Engineer: The target is a stress-response A/B barrel domain-containing protein from Pezizomycotina, possibly just one domain of it.

Target sequence: MEIHLIVLLQFKPETSPTVQHDVAAGFKALKENCIHPGTQKPYILSMKGVSIEGAQNGISHAFVSSFASFEDRDYFVKSDPAHIELVQNAKGYLDKVLVIDFTNGVLIKKL

Starting minibinder sequence: SEEEEKKEAFKYALYVLSKVSDDPETGLRLGVGAAQNLGMSKDEVREVLEEAEKEADSENYEYYVKLMLEYLEENS

Predicted complex (target, then binder):
């Protein structure tokens, strides 16, 4: 079972492209920088970034991450110091953050 | 409204998943998972997919939306 997290970012209008790029790079780097305190190893299974151009709502960036367990997802969200630091550094440049979390869908149709 | 918020979230998820999925079956499982987690009815899912199909501005996104519609129709 994999747990997925989609994070959608809307930057403030005055946020420069350089700052936007640096924040995006920071999210991608979380795959390497988020370390589980028990195993001392990276625990994010994947982290993929998407630029969204032409979005009417001003959402410009998305990141899709996956985790092996709800415990790992909860640690990421609530406790991971690399994630917390990234959010603290990015917070002043953002107008909106949307988060969607889910598990894989069950494709049960068998004829 | 809560219904409109769910639909908006699902529409964003469809776009993002069309971009990041490694293959069509993976994309389908993720899209179905997102709809299920948002608690969307079959009618709500169809409505969003039909709107997304009309608005699609790329072949990749259009293909993904049609794949989701095909799955939905086959599981009616």
């Amino acid at each position: 079972m994999e747990i997925h997290l989609i994070v959608l970012l809307q930057f403030k209008p005055e946020t420069s492209p350089t700052v936007q790029h640096d924040v995006a790079a920071g999210f991608k780097a979380l795959k390497e920088n988020c370390i589980h305190p028990g195993t001392q190893k990276p625990y994010i299974l994947s982290m993929k970034g998407v630029s969204i151009e032409g979005a009417q709502n001003g959402i410009s960036h998305a990141f899709v991450s996956s985790f092996a367990s709800f415990e790992d997802r909860d640690y990421f969200v609530k406790s991971d110091p690399a994630h917390i630091e990234l959010v603290q550094n990015a917070k002043g440049y953002l107008d909106k953050v949307l988060v969607i979390d889910f598990t894989n869908g069950v494709l049960i149709k068998k004829l | 409204s809560e219904e409109e918020e769910k639909k908006e979230a699902f529409k964003y998820a469809l776009y993002v998943l069309s971009k990041v999925s490694d293959d069509p079956e993976t994309g389908l499982r993720l899209g179905v998972g997102a709809a299920q987690n948002l608690g969307m009815s079959k009618d709500e899912v169809r409505e969003v997919l039909e709107e997304a199909e009309k608005e699609a501005d790329s072949e990749n996104y259009e293909y993904y939306v049609k794949l989701m519609l095909e799955y939905l129709e086959e599981n009616s």

Analyst: All structures and outcomes here are computed, not measured, and changes in binding reflect how a structure predictor rates each interface.

Engineer: The first design substitutes Val16Thr in the binder's first helix, where valine rests against target Ala62. What happens?

Analyst: It performs about like the starting sequence in silico, so that remains the baseline. Threonine keeps Ala62 and also touches target Val50. Its shape is close to valine's, which probably lets it fit despite the hydroxyl.

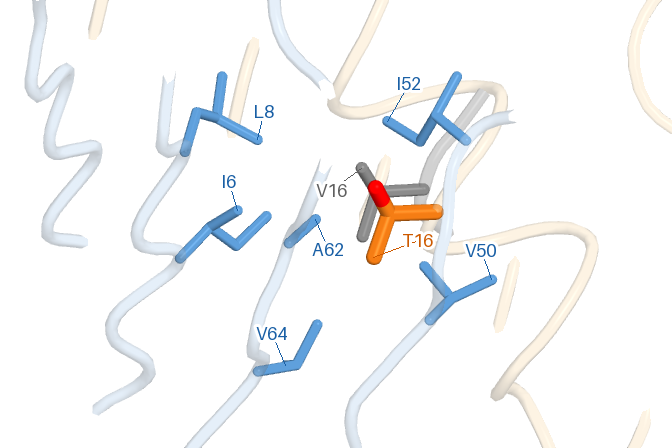
Val16Thr near target Val50, Ala62 and Val64, with the old side chain gray, the new one orange and target residues blue. Throughout, dashed lines are the polar contacts of just the one model drawn; a bond that most other predictions lack is treated as absent in the text.

Engineer: What about Ala34Val? That alanine, in the second helix, touches target Phe102.

Analyst: This is predicted to stabilize the complex and becomes the baseline. Valine still meets Phe102, while binder Leu17 loses contact with that ring. The larger nonpolar side chain may cover the phenylalanine more fully.

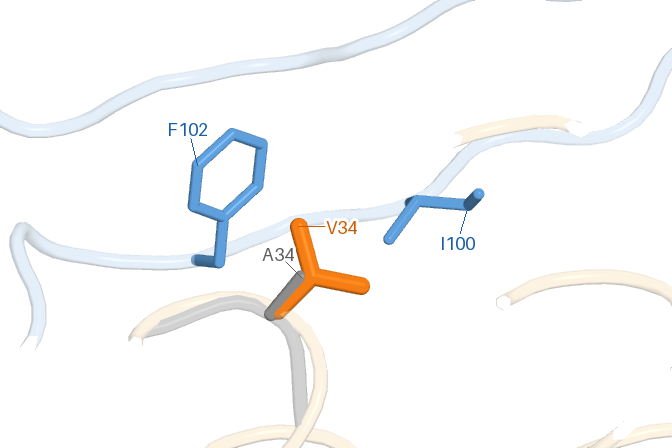
Ala34Val beside target Ile100 and Phe102.

Engineer: And Lys19Ile, where the first-helix lysine lies against target Val50?

Analyst: Predicted stability is essentially unchanged, so lysine stays. Isoleucine touches the same valine, suggesting that the contact needs only a stretch of hydrocarbon, which either residue supplies.

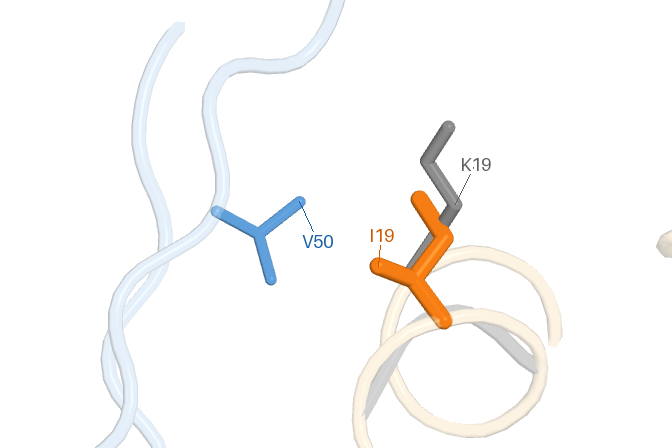
Lys19Ile beside target Val50.

Engineer: Leu30, in the second helix, contacts target His4 and Phe102. How does Leu30Lys do?

Analyst: It ties with the baseline in silico and isn't kept. Lysine retains both partners, probably using its methylenes in place of leucine's branches. Elsewhere, binder Glu8 gains a salt bridge to target Lys96, without evident benefit.

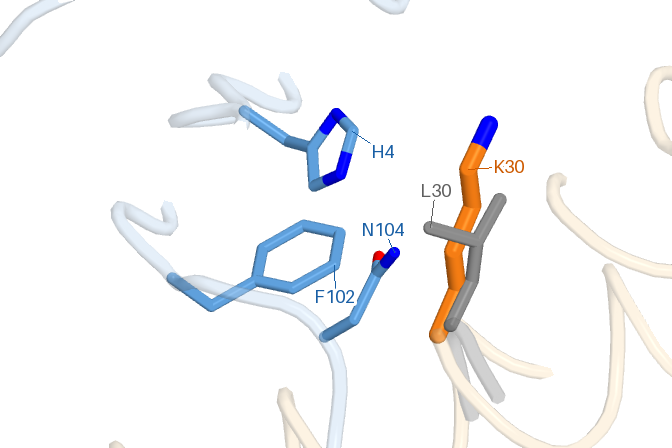
Leu30Lys with target His4, Phe102 and Asn104.

Engineer: Consider Glu8Met + Lys19Met + Arg29Asn. Glu8 grazes target Lys96, and Lys19 meets Val50. Arg29 lies along target Asn104 and Gly105, with a backbone hydrogen bond to the glycine.

Analyst: The combination is predicted to destabilize the complex and is dropped. Met8 has no consistent partner, and Met19 keeps Val50. Asn29 preserves the backbone bond and adds hydrogen bonds to Asn104 and Gly105, but loses arginine's packing. That loss may matter, though the substitutions can't be separated.

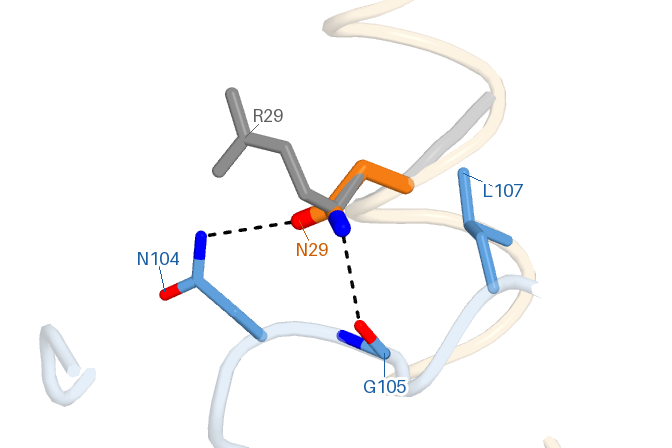
Arg29Asn by target Asn104, Gly105 and Leu107.

Engineer: Asn37, in the second helix, touches target Phe102. What does Asn37Arg bring?

Analyst: No appreciable change in silico, so the baseline stands. Arginine keeps Phe102 and adds both a salt bridge and a backbone-directed hydrogen bond to target Asp101. The cost of shedding water and ordering a flexible side chain may offset those gains.

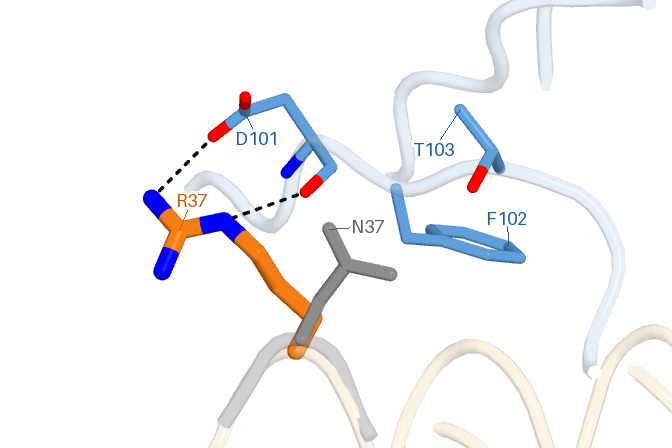
Arg37 from Asn37Arg, with target Asp101, Phe102 and Thr103.

Engineer: And Asn37Ser, a smaller residue at that Phe102 contact?

Analyst: Again the prediction is level, and asparagine stays. Serine still reaches Phe102, so this position seems to accept polar side chains of very different lengths.

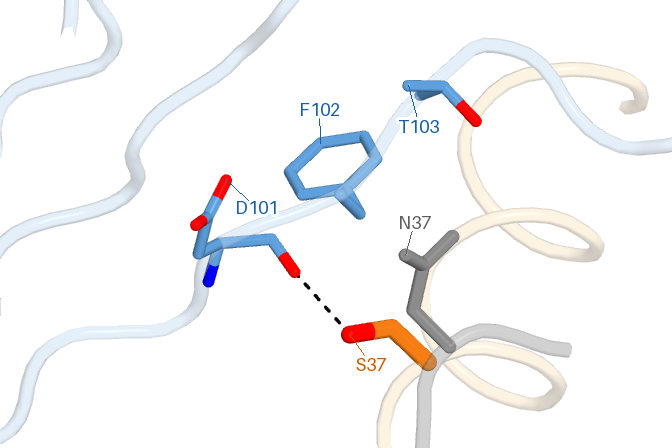
Asn37Ser with target Asp101, Phe102 and Thr103.

Engineer: Take Ala13Ile + Leu28Gln + Glu73Tyr. Ala13 only brushes target Ile6 and Ile100, Leu28 leans on target Leu107, and Glu73 has no regular partner.

Analyst: This design underperforms badly in silico and is discarded. The model can't place the binder reliably, so there are no new contacts to interpret. Isoleucine might crowd the target's sheet, or glutamine might weaken a nonpolar contact, but neither is isolated.

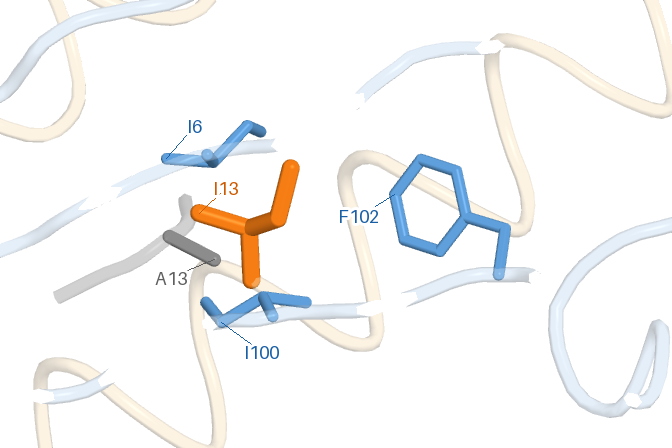
Ala13Ile near target Ile6, Ile100 and Phe102.

Engineer: Back at the valine against target Ala62, how does Val16Ile fare?

Analyst: It is predicted to destabilize the complex severely, so valine remains. Isoleucine keeps Ala62 and extends to target Leu8. Since threonine is tolerated, size seems more important than polarity here, and one extra carbon may keep the helix from settling against the sheet.

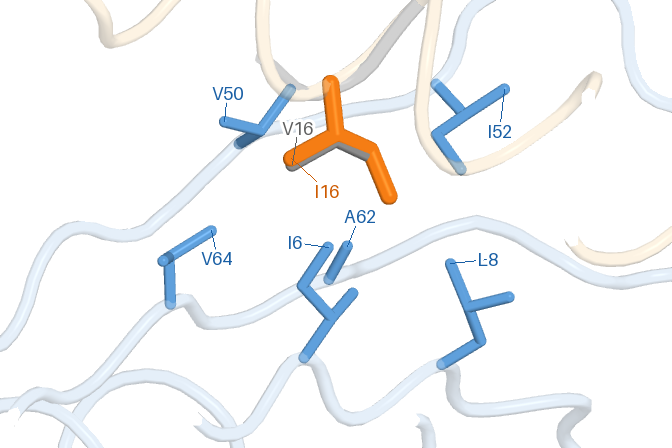
Val16Ile among target Ile6, Leu8, Ala62 and Val64.

Engineer: Its neighbor Leu17 sits against target Ile6. What about Leu17Glu?

Analyst: The design falls far below the baseline in silico and isn't kept. Glutamate still touches Ile6, but probably at the price of burying a charge on a nonpolar surface.

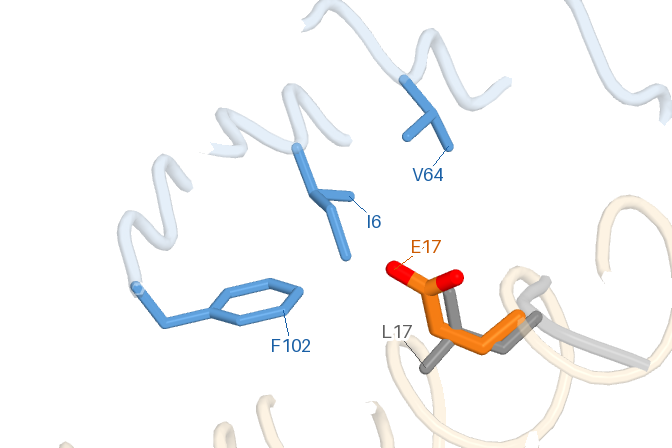
Leu17Glu with target Ile6, Val64 and Phe102.

Engineer: Tyr15, also in the first helix, rests on target Ile52. What does Tyr15Trp do?

Analyst: Strong destabilization is predicted, and tyrosine stays. Tryptophan keeps Ile52, and binder Tyr12 picks up target Leu98, so the contacts don't explain the drop. The wider ring may simply be hard to accommodate.

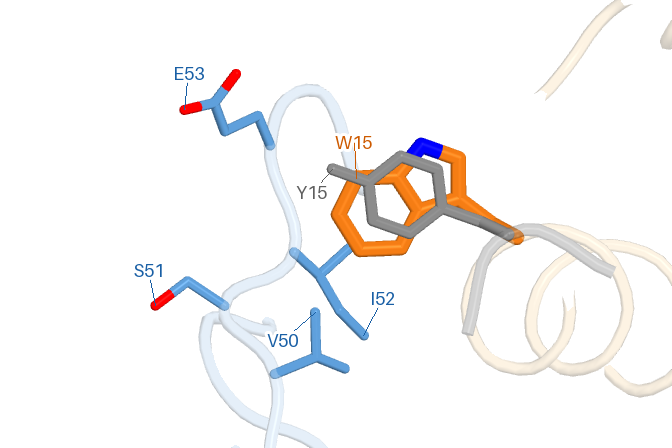
Tyr15Trp beside target Val50, Ser51, Ile52 and Glu53.

Engineer: How about Arg29Tyr, replacing the arginine along target Asn104 and Gly105?

Analyst: It underperforms in silico, leaving the baseline as it is. Tyrosine holds the backbone bond to Gly105, but its packing shifts to target Leu107. Like asparagine, it no longer lies along Asn104, which suggests that arginine's long, flexible chain suits this loop.

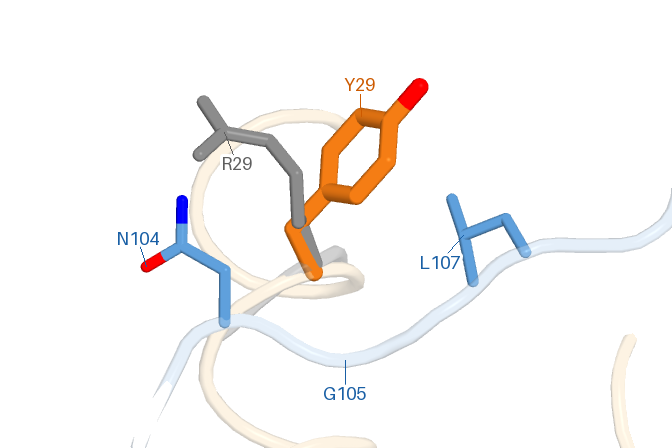
Arg29Tyr by target Asn104, Gly105 and Leu107.

Engineer: Now Ala9Leu + Asp22Glu + Leu30Lys. Ala9 touches target Ile100. Asp22, in the loop after the first helix, forms a salt bridge with target Lys48, and Leu30 meets His4 and Phe102.

Analyst: Together they outperform the baseline in silico, and all three carry forward. Leu9 spans target Leu98 and Ile100, while Glu22 and Lys30 keep their predecessors' partners. Binder Tyr12 gains packing and a hydrogen bond with target Asn57, and binder Val20 reaches Val50. Leu30Lys is neutral alone, so the gain may come from leucine's wider nonpolar coverage, glutamate's longer reach or the combination.

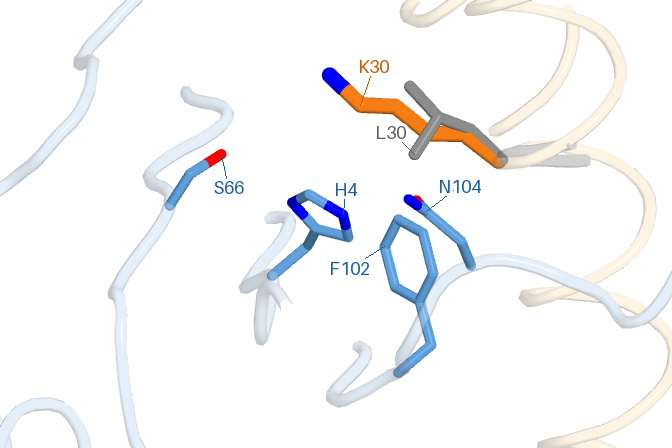
Leu30Lys with target His4, Ser66, Phe102 and Asn104.

Engineer: What of Glu3Arg + Tyr15Lys + Lys42Arg? Of the old residues, only Tyr15 consistently touches the target, at Ile52.

Analyst: The result is comparable to the baseline in silico, and none is kept. Neither arginine engages the target, and Lys15 only skims Ile52, Gly54 and Ala55. Binder Tyr12 loses Asn57, while binder Lys19 gains a hydrogen bond to the backbone of target Ser51, perhaps compensating. An aromatic ring at position 15 appears dispensable in this setting.

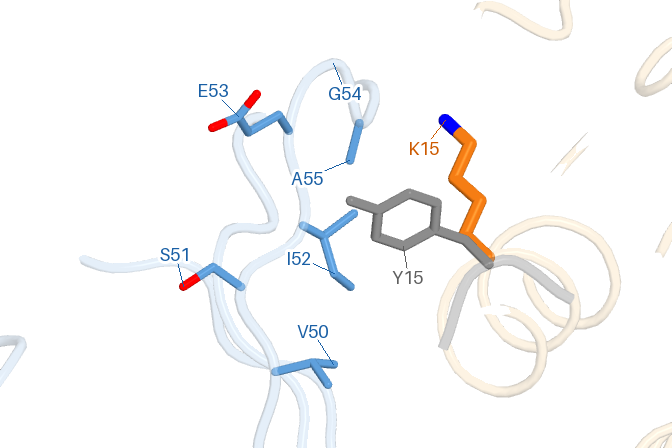
Tyr15Lys near target Ile52, Gly54 and Ala55.

Engineer: Consider Tyr12Ile + Arg29Asn + Val32Ile. Tyr12 contacts target Leu8, Asn57 and Ile59. Arg29 now lies along target Asn104 and Leu107, and Val32 meets Gly105, Leu107 and Leu111.

Analyst: This set is predicted to destabilize the complex and is set aside. Ile12 retains only Leu8, Asn29 only the backbone bond to Gly105, and Ile32 only Gly105. Packing thins at every changed position, which plausibly explains the decline without singling out one substitution.

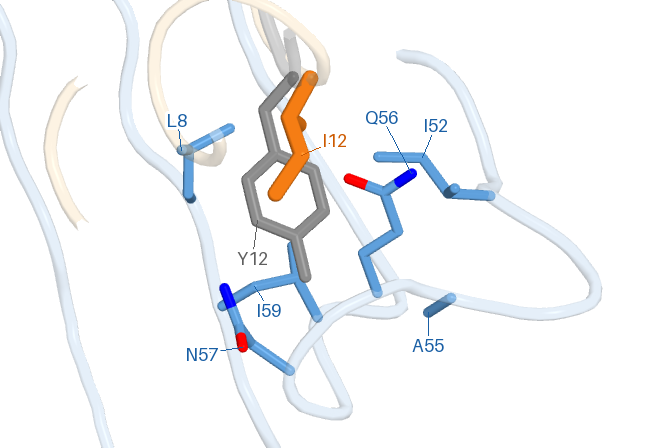
Tyr12Ile with target Leu8, Asn57 and Ile59.

Engineer: And Leu17His, at the leucine against target Ile6?

Analyst: It underperforms by a wide margin in silico, so leucine stays. No dependable binding arrangement emerges. Taken with glutamate, the result suggests that this spot rejects polar side chains, and histidine's rigid ring may also fit poorly.

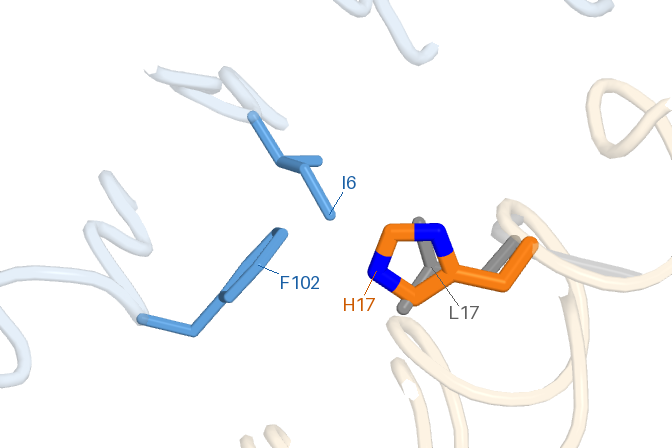
Leu17His near target Ile6 and Phe102.

Engineer: What does Tyr12Met do alone? Tyrosine covers target Leu8 and Ile59 and hydrogen-bonds to Asn57.

Analyst: Predicted stability hardly moves, and the baseline keeps tyrosine. Methionine gives up Asn57 but holds Leu8 and Ile59 and adds target Ile52. Nonpolar reach, which the shorter isoleucine lacks, seems to count for more than the hydrogen bond.

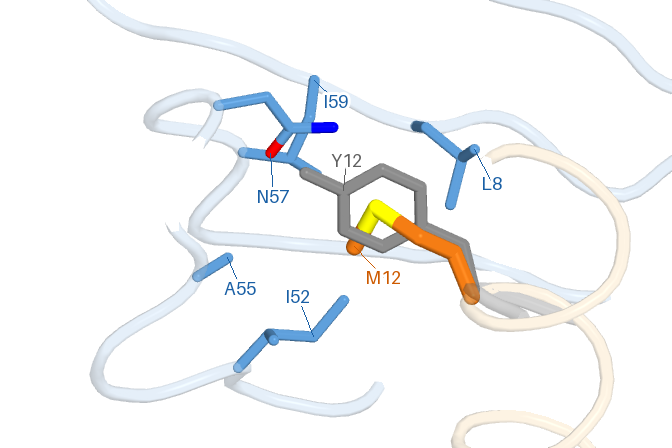
Tyr12Met among target Leu8, Ile52, Asn57 and Ile59.

Engineer: How about Phe10Leu + Tyr15Lys + Gly31Ala? Tyr15 rests on target Ile52, while the other two make no sustained target contact.

Analyst: The design underperforms in silico and is dropped. Leu10 and Ala31 also stay clear of the target, and Lys15 only grazes Ile52 and Glu53. Despite some gains elsewhere, binder Leu17 loses Ile6 and Val20 loses Val50. Tyr15Lys is tolerated in another combination, so the other substitutions may disturb how the binder's helices fit together, though that is uncertain.

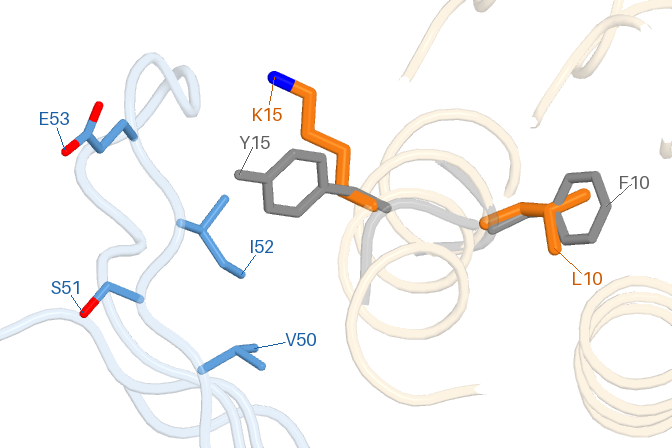
Tyr15Lys and Phe10Leu, with target Val50, Ser51, Ile52 and Glu53.

Engineer: Which design is best overall?

Analyst: The baseline carrying Ala9Leu + Asp22Glu + Leu30Lys + Ala34Val. It far outperforms the start in silico, and its interface is predicted with confidence.

Final sequence: SEEEEKKELFKYALYVLSKVSEDPETGLRKGVGVAQNLGMSKDEVREVLEEAEKEADSENYEYYVKLMLEYLEENS

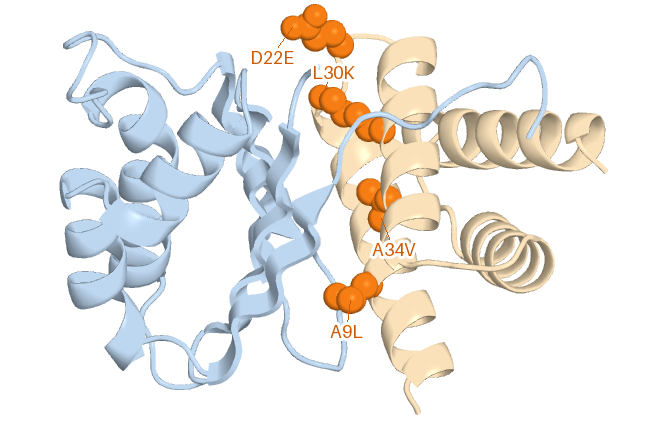
The final complex, with the target pale blue, the binder pale orange and side chains that differ from the start as orange spheres.

Engineer: So what does this target want from a binder?

Analyst: The predictions favor closely fitted nonpolar side chains across its sheet. On the binder's first helix, that means a long residue at 12 against target Leu8 and Ile59, a valine-sized one at 16 against Ala62, and leucine at 17 against Ile6. Leu9 over target Leu98 and Ile100, and Glu22 paired with target Lys48, are favored as part of a combination.

On the second helix, they favor Val34 against target Phe102 and Arg29 along the loop from Asn104 to Leu107. Binder Leu28 and Val32 also cover that loop, though neither is varied alone. Positions 19, 30 and 37 are more forgiving, and extra salt bridges bring no clear predicted gain. The changes to avoid are added bulk at 16, tryptophan at 15, polar residues at 17 and the loss of arginine at 29.